# A minibinder for a DUF465 domain-containing protein

The surface this binder covers on its target, a DUF465 domain-containing protein from Burkholderiales, is mostly helical. It runs from an acidic stretch, through a loop, to a region of leucines and arginines.

Target sequence: MDINLNSLSRQLIDLRMEHADLDATIDRLVESMPQQDELLLRRLKKRRLALRDKIQRVERDADPQEPA

Starting binder, 86 residues: PSRRRRELAEEAERLKRRLEGVLDSPDAAVQARRLAEELLEAMVRRGALTPEEAEAIREAMDSAEHGALSNYVDLFVYLYEKAQRQ

Computed backbone of the complex, before any changes:
């Protein structure tokens, strides 16, 4: 048994924690060092976008809307 | 100058090996944070980062409320690539 409701719930929790940490890291770097290596910021922002999209997909899979 | 570059690159490589060895451990995020800090210190010591750059990266690591492993690995990989390009 590789997939269950606990696994999906844990995945979503982990993804949200990753997104929150990444968001805070980006905000601090932008605030503290505006001339910081553009490559680092670009890489982190791209990962943040991918995480946001993945969270939305997992949320839809965990809470499907279907008529009775 | 090339000797110092080689020494930093070799130290960064050793730290990368240590990171790879702890990625499956239950405290991987704690270890990755420590290894990123070790690399930061080595880079400042060898002149590859300014103290201001190092402080900003450390503050960014401190802002991570949950301590997600992927966050520290991203920062370590950035530092490692920078150390290799010196």
């Amino acid at each position: 048994m590789d997939i269950n409701l606990n696994s999906l719930s844990r995945q979503l929790i982990d993804l949200r924690m990753e997104h929150a940490d990444l968001d805070a890291t980006i905000d601090r770097l932008v605030e503290s060092m505006p001339q910081q290596d553009e490559l680092l910021l670009r890489r982190l922002k791209k990962r943040r976008l991918a995480l946001r999209d993945k969270i939305q997909r997992v949320e839809r899979d965990a809470d499907p809307q279907e008529p009775a | 100058p090339s000797r110092r570059r080689r020494e930093l690159a070799e130290e960064a490589e050793r730290l990368k090996r240590r990171l790879e060895g702890v990625l499956d451990s239950p405290d991987a995020a704690v270890q990755a944070r420590r290894l990123a800090e070790e690399l930061l210190e080595a880079m400042v010591r060898r002149g590859a980062l300014t103290p201001e750059e190092a402080e900003a990266i450390r503050e960014a690591m401190d802002s991570a409320e949950h301590g997600a492993l992927s966050n520290y690995v991203d920062l370590f990989v950035y530092l490692y690539e920078k150390a290799q390009r010196q």

Binder helix 3 lies against target Ala24, Thr25, Arg28, Leu29 and Met33. The following loop gathers around target Asp21, and helix 4 reaches target Asp37, Leu40, Arg43, Leu44 and Arg47. All structures and outcomes here are computed predictions, plausible but untested by experiment. Each mutant is compared with the parent sequence, meaning the best design so far.

## 1. Y78E

Y78E brings a large predicted loss. Binder Tyr78, in helix 4, rests against target Asp37 and Leu40, whereas the mutant has no reliable placement. Glutamate removes the ring and puts negative charge near an aspartate, and both probably hurt.

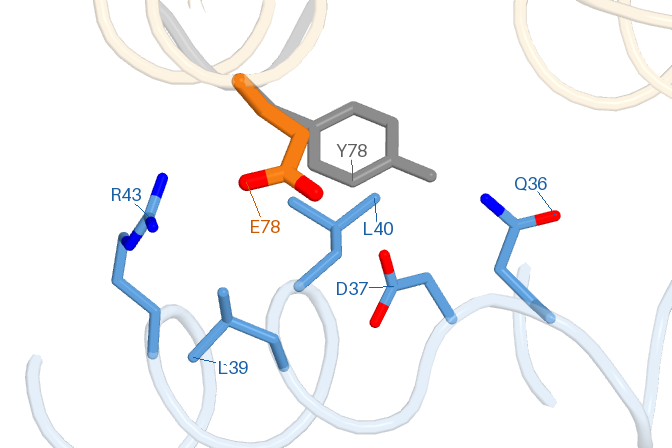
Y78E laid onto the parent's pose near target Asp37 and Leu40, with the old side chain gray, the new one orange and target residues blue. The close-ups each come from a single predicted structure, whose polar contacts are dashed; only those that persist from model to model count as bonds in the text.

## 2. A64H

With A64H, the predicted loss is large. Ala64, in the binder's loop, touches target Asp21; with histidine, the binding geometry becomes uncertain. An imidazole ring may be too bulky where the loop comes so close to the target.

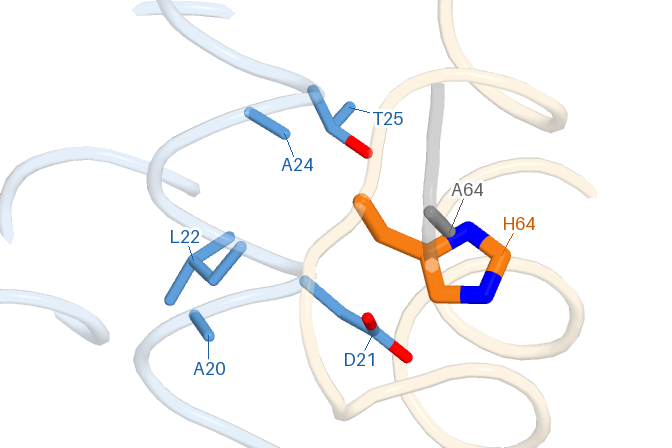
A64H overlaid on the parent's pose, with target Asp21, Ala24 and Thr25.

## 3. E53D

E53D produces a large predicted loss. Glu53 of binder helix 3 lies against target Met33, and the mutant cannot be placed with confidence. Aspartate keeps the charge but is a methylene shorter, so reach may matter, as may its weaker tendency to form a helix.

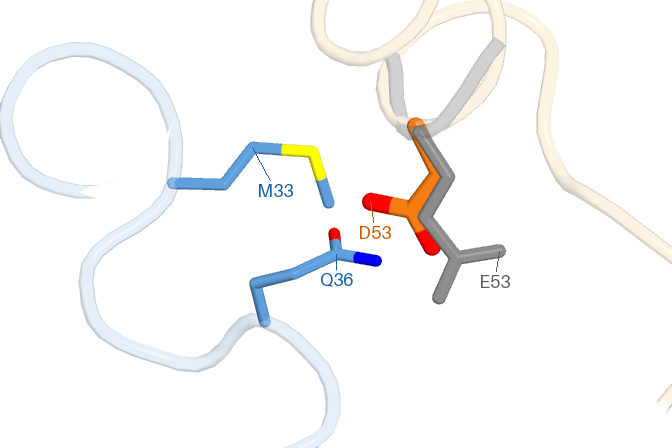
E53D superimposed on the parent's pose, beside target Met33 and Gln36.

## 4. H66N

For H66N, the result is a steep predicted loss. Binder loop residue His66 contacts target Met17 and Asp21, and its backbone hydrogen-bonds to Asp21. No dependable complex emerges with asparagine. It could in principle make the same backbone bond, which suggests that the ring itself contributes.

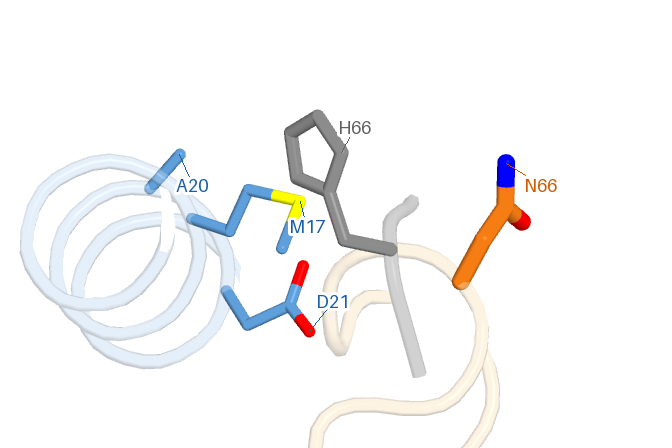
H66N set on the parent's pose, with target Met17, Ala20 and Asp21.

## 5. Y78F

Y78F gives a predicted loss. Phenylalanine retains the ring that meets target Asp37 and Leu40, yet the mutant's position is uncertain. The loss is smaller than with glutamate, suggesting that the ring helps and that tyrosine's hydroxyl adds something beside the aspartate.

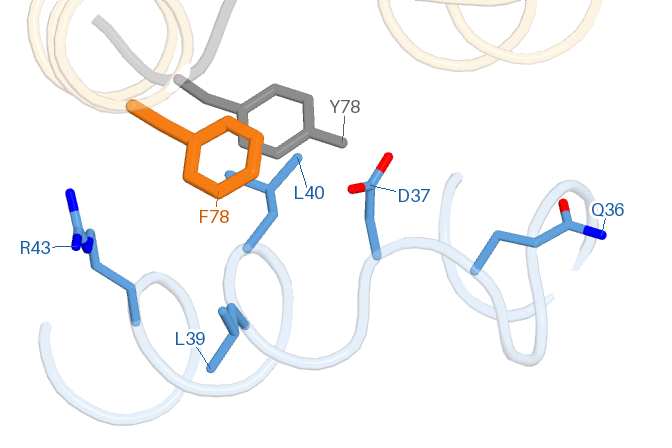
Y78F among target Asp37, Leu39 and Leu40.

## 6. E65P

E65P leads to a large predicted loss. Binder Glu65 hydrogen-bonds to target Asp21 through the loop backbone, while the mutant has no trustworthy arrangement. Proline lacks an amide hydrogen and restricts the backbone, so it probably removes that bond and distorts the loop.

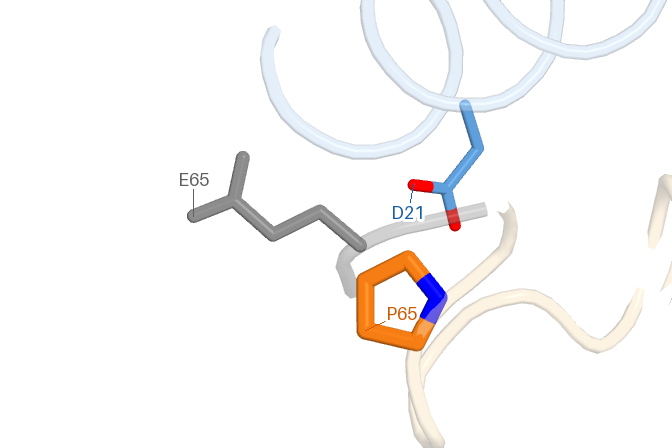
E65P laid over the parent's pose, next to target Asp21.

## 7. A60H

The A60H mutant shows a large predicted loss. Ala60 of binder helix 3 nestles among target Thr25, Arg28 and Leu29, with a backbone hydrogen bond to Thr25. Histidine leaves the complex unresolved, plausibly because a space suited to a methyl group cannot hold a ring.

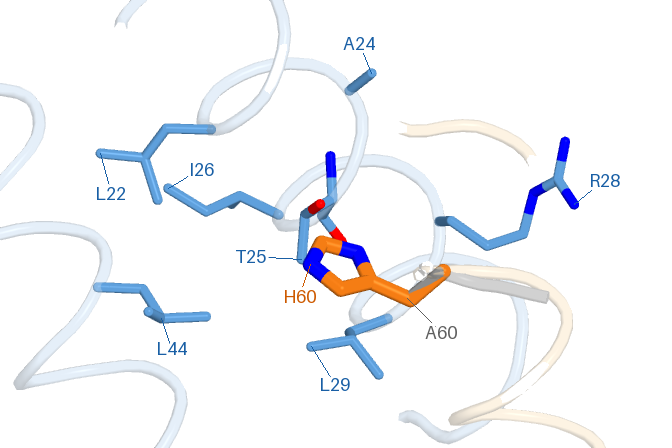
A60H overlaid on the parent's pose, among target Thr25, Arg28 and Leu29.

## 8. E59R

E59R results in a predicted loss. Glu59, in binder helix 3, lies alongside target Arg28; the mutant's contacts cannot be assigned reliably. Reversing the charge likely turns attraction into repulsion. The starting design is still the parent sequence.

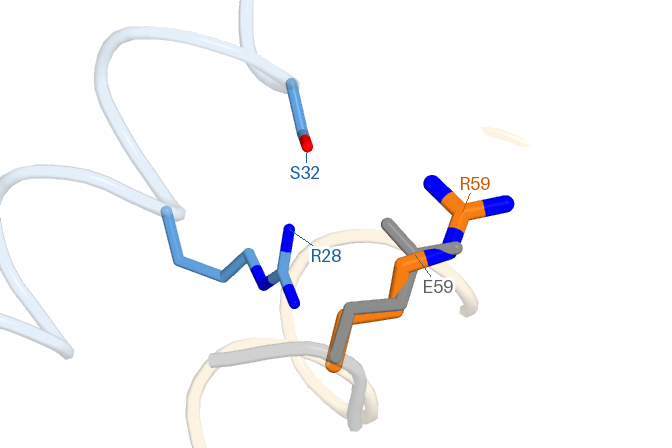
E59R with target Arg28 and Ser32.

## 9. N71I

N71I brings a predicted gain. Asn71, in binder helix 4, hydrogen-bonds to target Thr25. Isoleucine gives up that bond and instead fits against target Asp21, Leu22 and Thr25. Nonpolar contact with the leucine and its neighbours appears to be worth more than the polar link. N71I enters the parent sequence.

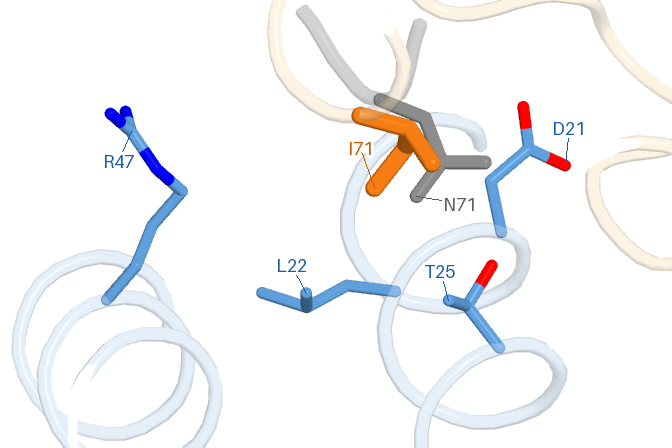
N71I beside target Asp21, Leu22 and Thr25.

## 10. A68Y

With A68Y there is a predicted gain. Binder loop residue Ala68 touches target Glu18 and Asp21 and bonds to Asp21 through its backbone. Tyrosine keeps these contacts, extends over target Asp14 and Met17, and hydrogen-bonds to both the side chain and backbone of Asp14. Elsewhere, binder Asp74 now meets target Arg43. The ring seems to cover surface beyond alanine's reach while presenting a hydroxyl to an acidic partner. The parent sequence now carries N71I and A68Y.

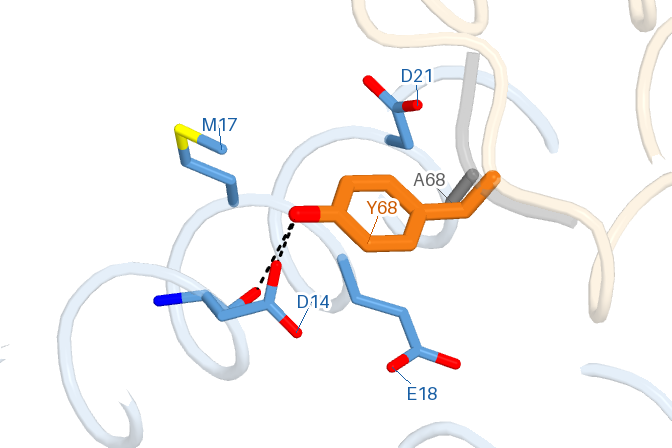
A68Y with target Asp14, Met17, Glu18 and Asp21.

## 11. S63A

S63A leaves the prediction essentially unchanged. Ser63 of binder helix 3 touches target Ala24 and hydrogen-bonds to the backbone of Ala24 and Thr25. Alanine loses those bonds but contacts target Ala24 and Arg28. Either the hydroxyl contributes little or the new contact compensates. The parent sequence keeps serine.

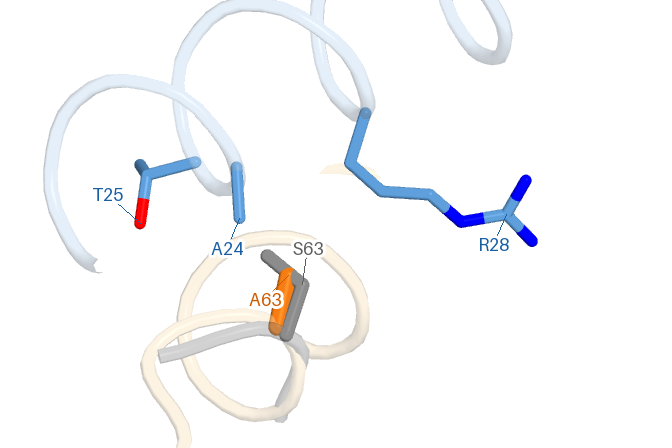
S63A near target Ala24, Thr25 and Arg28.

## 12. G67R

G67R causes a large predicted loss. In the binder's loop, the Gly67 backbone hydrogen-bonds to target Asp21, whereas arginine makes no consistent target contact. Binder Ala60 also loses its bond to target Thr25 and its contact with Arg28, and binder Ser63 its bond to target Ala24. Glycine may permit a loop shape that seats helix 3 as well.

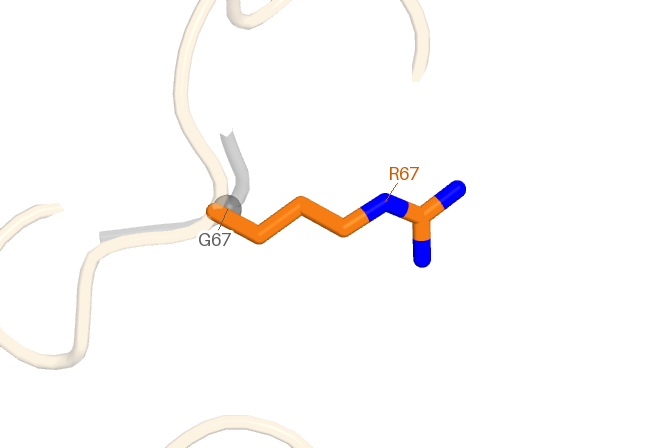
G67R with the old binder laid onto the new pose and no target residue near enough to draw.

## 13. I57E

For I57E, the predicted loss is severe. Ile57 of binder helix 3 only grazes target Leu29 and Met33, yet the mutant has no credible placement. Such light contacts do not explain the result. Isoleucine may support the binder's own fold, or a charge may be poorly tolerated in these nonpolar surroundings.

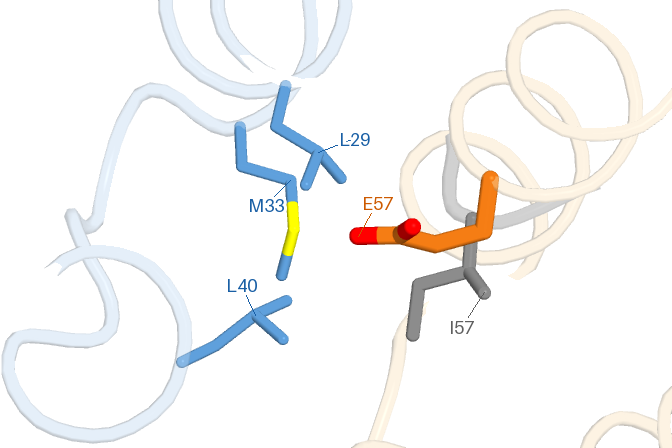
I57E superimposed on the parent's pose, with target Leu29, Met33 and Leu40.

## 14. S63N

S63N registers a predicted loss. Asparagine touches target Ala24 and Arg28 but lacks serine's bonds to the target backbone, and binder Tyr68 loses its backbone bond to target Asp21. Since alanine gives up serine's bonds without penalty, the extra bulk of asparagine is a likelier cause.

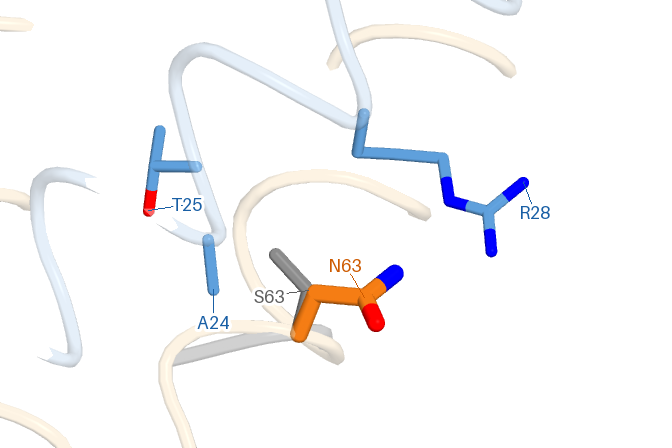
S63N beside target Ala24, Thr25 and Arg28.

## 15. I71R

I71R yields a large predicted loss. Binder Ile71 sits against target Asp21, Leu22 and Thr25, and with arginine no bound arrangement is dependable. Despite the acidic residues nearby, burying a long, charged side chain against a leucine is probably costly.

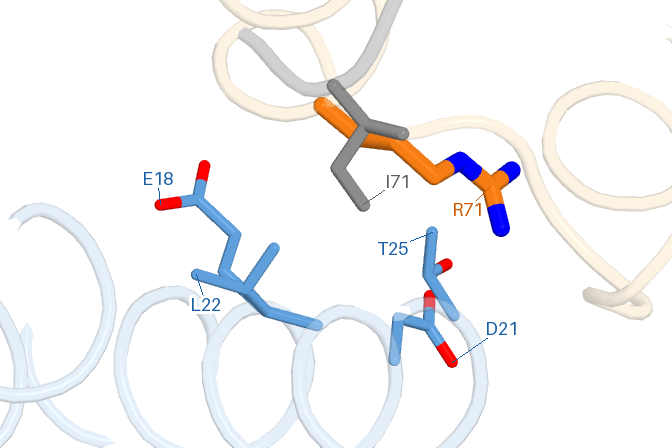
I71R with target Glu18, Asp21, Leu22 and Thr25.

## 16. L75I

The L75I mutant shows a predicted gain. Leu75 of binder helix 4 rests on target Leu40, which isoleucine only brushes. Meanwhile, binder Tyr78 gains contact with target Leu39, and binder Ala56 loses contact with target Ser32. The different branching may let the helices settle differently, but the contacts do not clearly explain the gain. L75I joins the parent sequence.

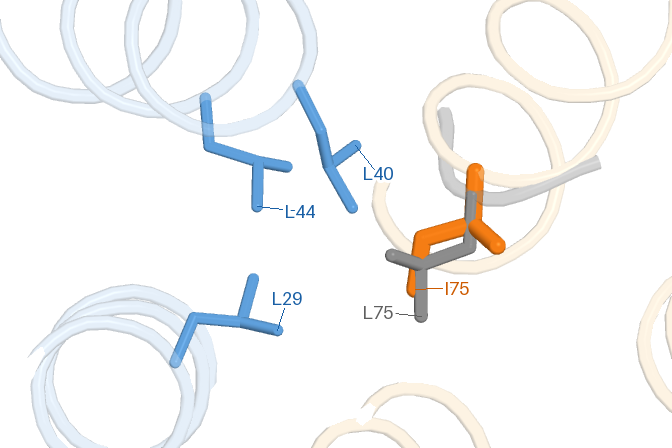
L75I among target Leu29, Leu40 and Leu44.

## 17. I71M

I71M makes no appreciable predicted difference. Methionine keeps isoleucine's contacts with target Leu22 and Thr25 but not Asp21, and binder Tyr68 loses its backbone bond to that aspartate. Nonpolar character seems to matter more here than exact shape. The parent sequence retains isoleucine.

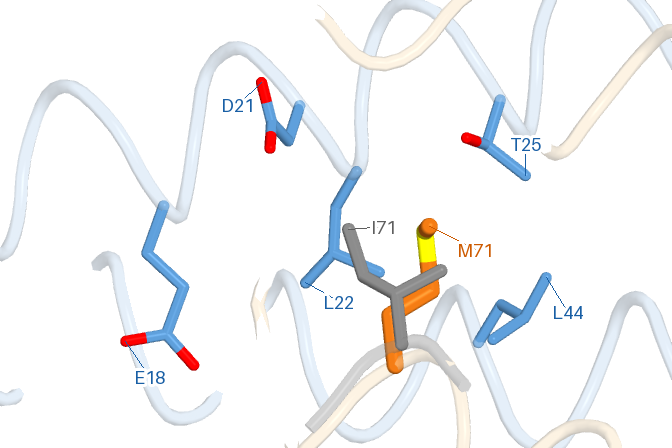
I71M near target Asp21, Leu22 and Thr25.

## What this target wants from a binder

The best design combines A68Y, N71I and L75I, for a large predicted gain over the start and a confidently modelled interface.

Final sequence: PSRRRRELAEEAERLKRRLEGVLDSPDAAVQARRLAEELLEAMVRRGALTPEEAEAIREAMDSAEHGYLSIYVDIFVYLYEKAQRQ

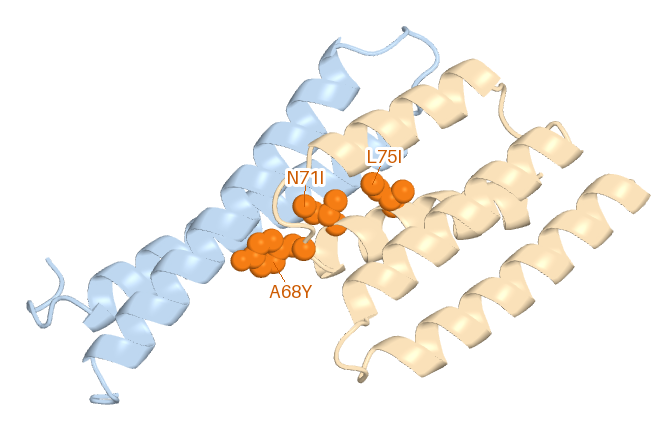
The whole final complex, with the target pale blue, the binder pale orange and side chains that differ from the start as orange spheres.

The predictions favor a binder loop that wraps target Asp21, offering backbone hydrogen bonds from residues 65 to 68. They prefer a small alanine at 64, histidine at 66 against target Met17, glycine at 67, and tyrosine at 68 reaching target Asp14.

In binder helix 3, small side chains suit the close approach to target Ala24 and Thr25: alanine at 60, and serine or alanine at 63. Binder Glu59 forms a salt bridge with target Arg28 in the final model, and binder Glu53 and Ile57 are both preferred to the replacements tried.

In binder helix 4, the predictions favor isoleucine or methionine at 71 against target Leu22, isoleucine at 75, and tyrosine at 78, which covers target Leu39 and Leu40 and hydrogen-bonds to Asp37. Binder Asp74, Glu81 and Lys82 form modelled salt bridges with target Arg47, Arg43 and Asp37, respectively, though no mutant tests them.

The predictions disfavor added bulk at binder positions 60, 63, 64 and 67, proline at 65, a shorter acid at 53, negative charge at 57 or 78, and positive charge at 59 or 71.